Biochemist: An arginine in a loop of our target, trehalose 6-phosphate phosphatase from Haematobacter, stands out in the modelled site, where it meets both aromatic and acidic side chains of a nanobody.

The target sequence is: MQISQTPPPVADRDSLADPVAAAEATLRSLPAVSDRWAMFLDIDGTLVDLADSPDGIVVEEGLPARLTRLSGLLGGALALVTGRSLARAEAMFMPARLPIAGLHGAELRGADQPPPPRDYLIAKAGAASFAERTPGVLFEDKGLAFALHYRGLPQAEADVRREMEAALASAGSDFQLQSGKMVAELRPASGDKGTAIAAFLARAPFQGRLPLAIGDDLTDEAMFRSAADRGGRGIRIGPTLEGSAATERLPTPAALRALLAEIVR

The starting nanobody is: QVQLVETGGGLVQPGGSLKLSCAASGSVSLVNTYGWYRQAPGKQRELVATMTNKGVISSEDSVKGRFTISRDNAKNTVYLQMNSLKPEDTAVYYCNAWVLRDGEIDYWGQGTQVTVSS

Structure prediction before any mutation:
Amino acid sequence: MQISQTPPPVADRDSLADPVAAAEATLRSLPAVSDRWAMFLDIDGTLVDLADSPDGIVVEEGLPARLTRLSGLLGGALALVTGRSLARAEAMFMPARLPIAGLHGAELRGADQPPPPRDYLIAKAGAASFAERTPGVLFEDKGLAFALHYRGLPQAEADVRREMEAALASAGSDFQLQSGKMVAELRPASGDKGTAIAAFLARAPFQGRLPLAIGDDLTDEAMFRSAADRGGRGIRIGPTLEGSAATERLPTPAALRALLAEIVR
Amino acid sequence: QVQLVETGGGLVQPGGSLKLSCAASGSVSLVNTYGWYRQAPGKQRELVATMTNKGVISSEDSVKGRFTISRDNAKNTVYLQMNSLKPEDTAVYYCNAWVLRDGEIDYWGQGTQVTVSS
């Protein structure tokens, strides 16, 4: 006769039987325990629905005001954490004035942001000068990232690649290149949403709180892991938790928005 | 928002000419680059010619010297003059407006058919 103890038991024992109910309970509990938590929210596919085209992105009317009220409930411990630039995220949520980590954490507002490295600024100026000398190539300044677009001069691809490889060599290993359709971008290699939430948690009003991270895709997995490592929670927006460090789930951005509206009545 | 409407397609014999028009409306002052693309049956859409808002023109090697992109600023209309047409130029031709403002946005017209056949 077996006496495992045991067993860790496991199967019987799994509290993840309904991760959607868990996410709903977590969010609905916030008013009663608001001083214990800090919230970190992705934007695209989390707070707003993904669209087939960029001009189809819609921020629900009232959502910025609702996030402002939620931030007040949390004592200011609410931040947006996004792959979008800080400037774009600010514009989307006006007039809300929330802490934001843009470019996956490379740009921060509401936490300490070190000045850009001098070698990066030199590389950026070089790329801008290249674009000025090369009609048809467009320089895009993203702050702590920049891009050269050659949509207007497709034949410039090799020259743009050479320029951006030189920029990377100058800027150093804290940066990386990313190529797209007729564009090359130099961006921080360390834009990691997990390190972004760590930067917020180092200071008031986030300091001392448990992180609640909410996101929808692979770039959010770093903040789910960071939250879990700190005794916090992760909520994934989407159909499954397969492969995710998050243990809680909501099916859609609309489901999240409805719960946030419920909480801050 | 930018709306684009192409006209001027049709059937033409090899060696002939056509002039395509793309009427742009809406927020046209935001457009960085206008382009003509084409898509032949069973092939991917390919770039044919571009014109930036500063007048820089580029064209694919296979059409260079035969196709000319131009613009009438007063009418907000972009043209593609196609000369010395060949059967391999047969495709649906699309007008594109590319905007770079807080990200990239491509606007497309409905397309116009060009058929080069004897």

What kind of evidence do we have?

Structural biologist: The structures are computer models, and every effect on binding is predicted from them, so neither is measured.

Biochemist: Following Thr52Asp in the binder's CDR2, how does binding compare with the starting design?

Structural biologist: It is predicted to be far worse. Thr52 rests against the target's Gly152, whereas the aspartate variant has no reliable placement on the target. A charge may be hard to accommodate there in this design, but there are no new contacts to confirm that. The starting design remains the current lead.

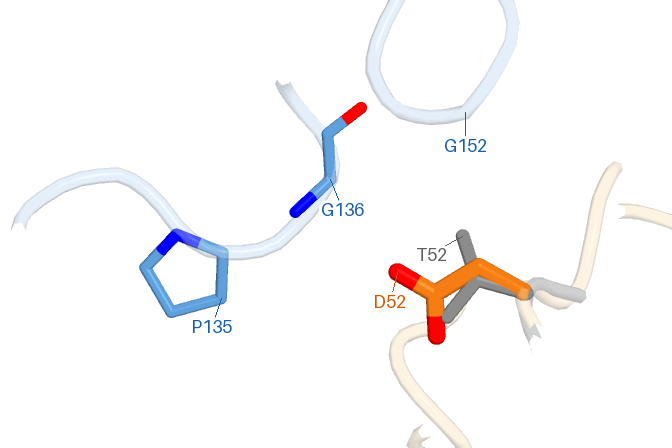
Thr52Asp laid onto the earlier design's pose, with the old side chain gray, the new one orange, and target Pro135, Gly136 and Gly152 blue. Dashes in these pictures mark polar contacts in a single prediction; the text follows the consensus of the predictions, so the two can differ.

Biochemist: True or false: Thr33Val, in CDR1, would boost affinity.

Structural biologist: True, predicted affinity goes up. Threonine only grazes the target's Arg151 and Gly152, while valine settles against both. Exchanging a hydroxyl for a methyl keeps the branched shape and probably suits the nonpolar parts of that loop. Although binder Val56 loses contact with target Gly136, this variant becomes the current lead.

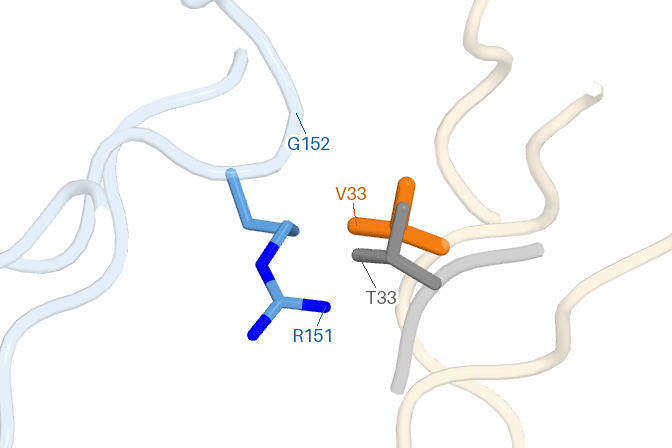
Thr33Val beside target Arg151 and Gly152.

Biochemist: Is the Val56Leu variant, in CDR2, a poorer binder than the current lead?

Structural biologist: No, it is predicted to be a better one. Valine lies against target Pro135, and the longer leucine reaches target Leu153, plausibly a better hydrophobic match. The binder's framework Leu47 also gains contact with target Met182, so the benefit may not be entirely local. Leu56 is carried forward.

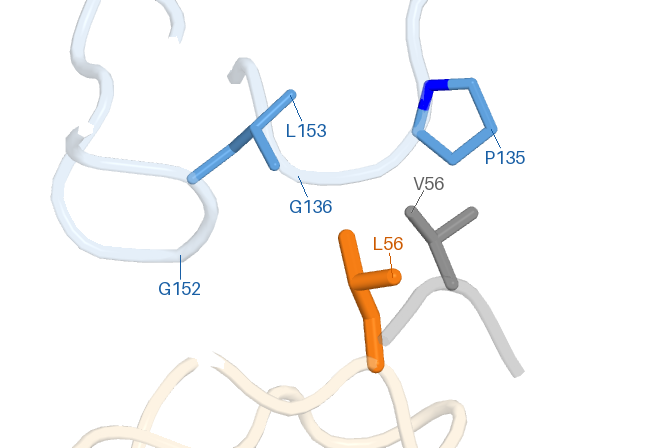
Val56Leu with target Pro135, Gly136, Gly152 and Leu153.

Biochemist: Suppose I claim that Leu56Tyr binds about as well as the current lead. True or false?

Structural biologist: False; the variant is expected to bind worse. Tyrosine contacts target Pro135 instead of Leu153. Binder Ser59 gains a backbone hydrogen bond to target Gln155, but binder Leu47 parts from target Met182. The bulky ring may shift how the nanobody sits, and leucine stays.

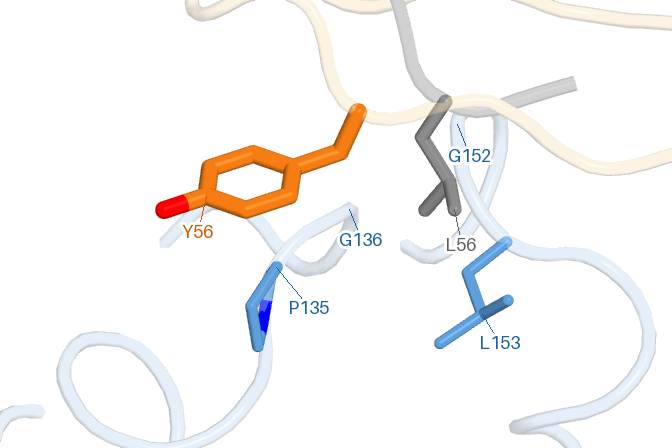
Leu56Tyr with target Pro135, Gly136, Gly152 and Leu153.

Biochemist: How does the binder compare with the current lead after Trp98Leu in CDR3?

Structural biologist: Its predicted binding is far worse. Trp98 lies against the target's strand residues Leu138 and His149, as well as Arg151. With leucine, the model finds no convincing bound arrangement. I infer that the broad, flat indole covers a surface that a smaller aliphatic group cannot. Trp98 is retained.

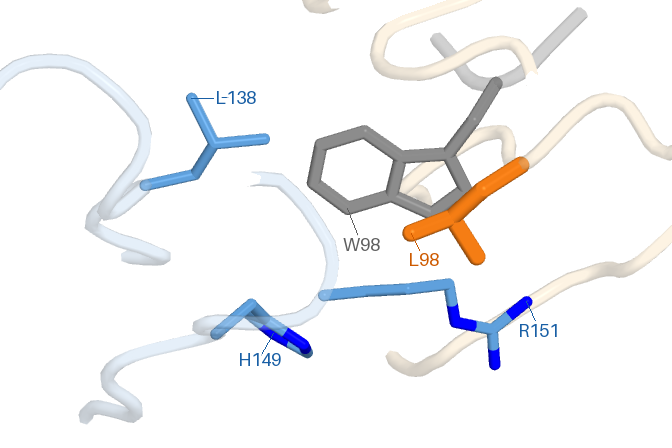
Trp98Leu with target Leu138, His149 and Arg151.

Biochemist: True or false: Asp102Leu, also in CDR3, would raise affinity.

Structural biologist: False; computed affinity goes down. Aspartate only brushes target Arg88 in the current lead, while leucine presses against target Ile57 and Arg84. Added contact need not help: with arginines nearby, a negative charge probably suits this spot better than a hydrocarbon. The replacement is dropped.

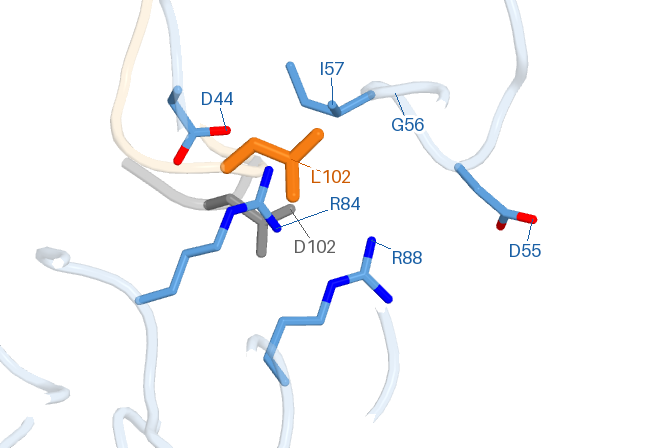
Asp102Leu, with the old binder laid onto the new pose, near target residues including Ile57, Arg84 and Arg88.

Biochemist: Does Ile105Trp, further along CDR3, make a poorer binder?

Structural biologist: No, a better one in the predictions. Isoleucine has no consistent contact with the target, but tryptophan spreads across target Ala51, Asp52, Ser53, Pro54 and Ile57. Binder Arg101 now meets target Pro54 too, and binder Asp102 gains contact with target Ile57 and a salt bridge to target Arg84. The large ring seems to bridge a gap and help seat its neighbours. This becomes the current lead.

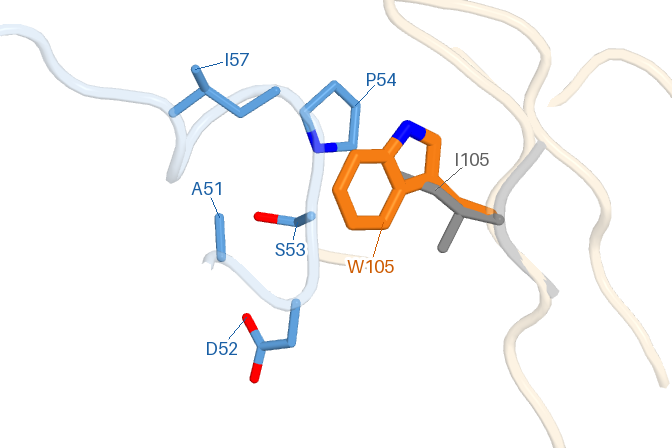
Ile105Trp, with the old binder laid onto the new pose, beside target Ala51, Asp52, Ser53, Pro54 and Ile57.

Biochemist: My claim is that the CDR3 variant Leu100Tyr and the current lead bind about equally. Is that true?

Structural biologist: No, the variant is predicted to bind worse. Leucine fits against target Leu138, Glu140 and His149. Tyrosine adds a hydrogen bond to Glu140 but loses His149. Elsewhere, binder Asn32 leaves target Leu138, and binder Tyr107 loses its hydrogen bond to the backbone of target Asp52. The new bond apparently cannot repay those losses, so Leu100 stays.

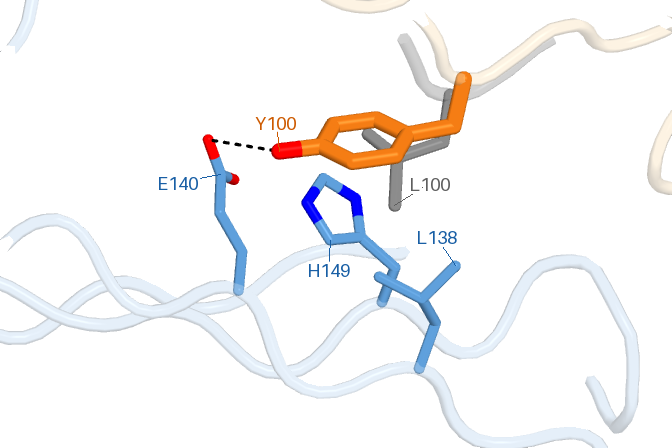
Leu100Tyr with target Leu138, Glu140 and His149.

Biochemist: Following Asn32Thr in CDR1, how does binding compare?

Structural biologist: It is predicted to be comparable. Asparagine sits against target Leu138, which threonine scarcely reaches. That suggests this particular contact contributes little by itself. The current lead keeps Asn32.

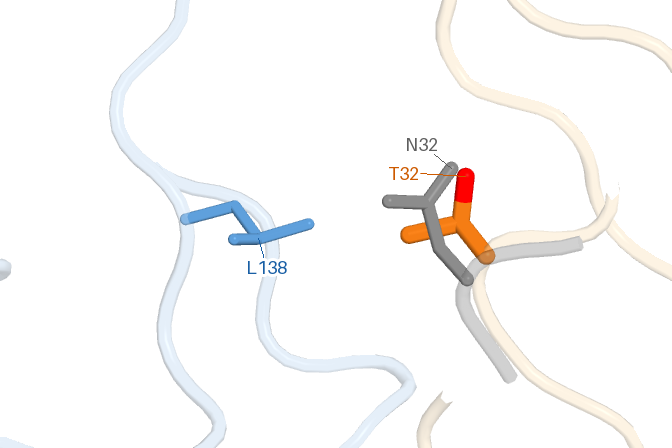
Asn32Thr beside target Leu138.

Biochemist: True or false: Asp106Glu in CDR3 would strengthen binding.

Structural biologist: False; modelled affinity stays about level. Aspartate forms a salt bridge with target Arg151, and the longer glutamate keeps it while also reaching target Lys181. The extra pairing may be offset by the cost of ordering flexible side chains and displacing their water. Asp106 remains.

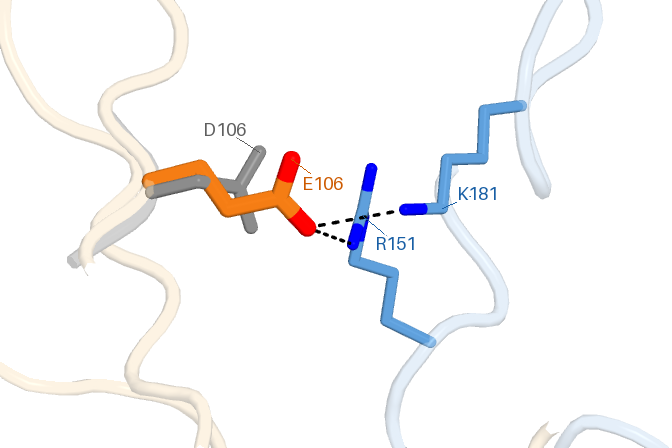
Asp106Glu with target Arg151 and Lys181.

Biochemist: Is Glu104Leu, in the same loop, a poorer binder than the current lead?

Structural biologist: Yes, it is predicted to be poorer. Both side chains lie against target His149, but only glutamate forms a salt bridge with target Arg151. Losing that charge pairing is the likely cause, and Glu104 is kept.

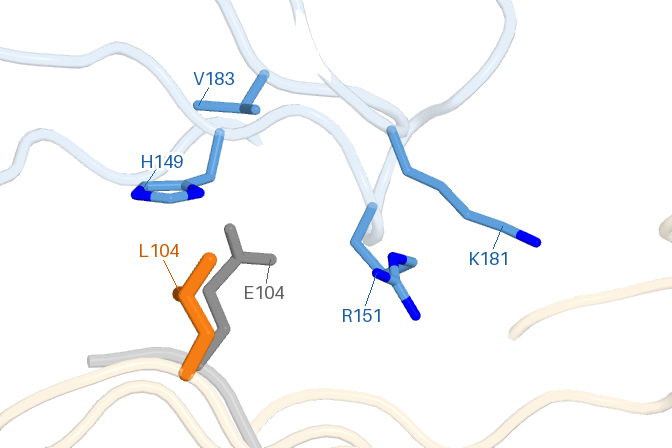
Glu104Leu with target His149, Arg151, Lys181 and Val183.

Biochemist: True or false: the CDR3 variant Asp102Asn binds about as well as the current lead.

Structural biologist: False; its computed binding is worse. Asp102 now contacts target Ile57 and Arg88 and forms salt bridges with Arg84 and Arg88. Asparagine only skims target Pro54, Asp55 and Arg88. Binder Trp105 also loses target Ile57, and binder Tyr107 loses its bond to the backbone of target Asp52. Since asparagine is similar in size but neutral, this points to charge, as the leucine replacement does. Aspartate stays.

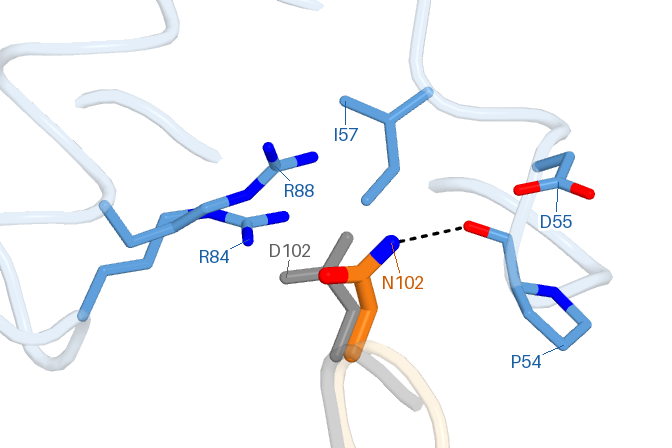
Asp102Asn with target Pro54, Asp55, Ile57, Arg84 and Arg88.

Biochemist: With Thr50Val in CDR2, how does the binder compare?

Structural biologist: It is expected to bind comparably. Threonine lightly touches target Arg151, Gly152 and Pro154, while valine sits more closely against Gly152 and Pro154. The contacts do not explain why this exchange helps at binder position 33 and not here. Thr50 is retained.

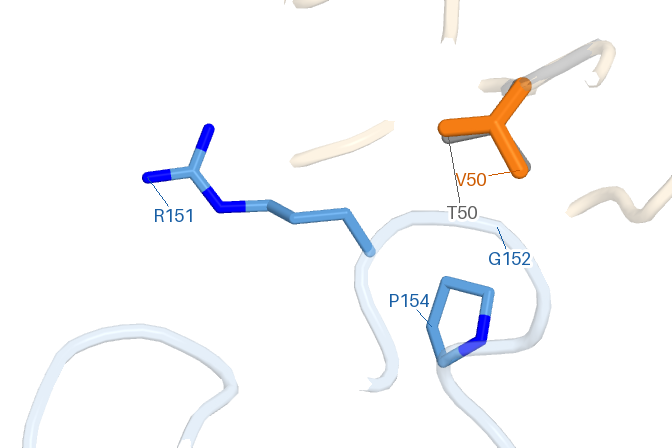
Thr50Val with target Arg151, Gly152 and Pro154.

Biochemist: True or false: Thr52Asp, made this time in the current lead's CDR2, would boost affinity.

Structural biologist: False; predicted affinity is about unchanged. Threonine rests on target Gly152, aspartate makes only glancing contact with target Gly136 and Gly152, and binder Tyr107 gains contact with target Ser53. The same replacement fares far worse in the starting design, so perhaps the broader interface now tolerates a local loss. Thr52 stays.

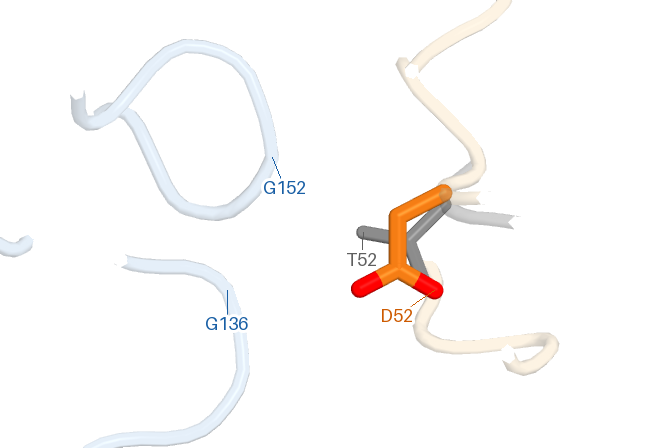
Thr52Asp beside target Gly136 and Gly152.

Biochemist: Which design comes out best overall?

Structural biologist: The one carrying Thr33Val, Val56Leu and Ile105Trp. It is predicted to bind far better than the start, and its interface is modelled with confidence.

Its sequence is: QVQLVETGGGLVQPGGSLKLSCAASGSVSLVNVYGWYRQAPGKQRELVATMTNKGLISSEDSVKGRFTISRDNAKNTVYLQMNSLKPEDTAVYYCNAWVLRDGEWDYWGQGTQVTVSS

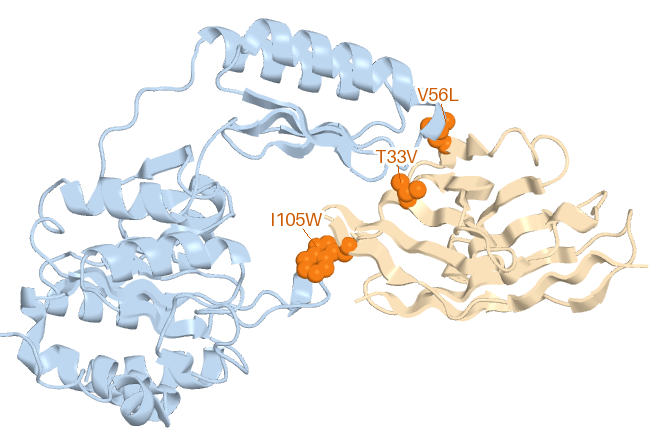
The whole final complex, with the target pale blue, the binder pale orange, and the side chains from Thr33Val, Val56Leu and Ile105Trp as orange spheres.

Biochemist: So what does this target want from a binder?

Structural biologist: The predictions favor an interface carried mainly by CDR3, combining nonpolar surface with well-placed acids. Binder Trp98 and Leu100 cover the target's strands around Leu138 and His149, and a large aromatic at binder position 105 covers the target's Ala51 to Pro54 stretch and Ile57. Binder Asp102 pairs with target Arg84 and Arg88, while binder Glu104 and either acid at 106 pair with target Arg151.

Outside CDR3, they favor valine at binder position 33, against target Arg151 and Gly152, and leucine at 56. That leucine's partner is less certain, since it meets target Leu153 when introduced but Pro135 in the final model. Binder positions 32 and 50 tolerate the modest replacements tried.

They disfavor shrinking the binder's Trp98 to leucine, putting tyrosine at 56 or 100, and removing the charge at 102 or 104. Aspartate at binder position 52 offers no predicted gain and, depending on the rest of the design, can cost a great deal.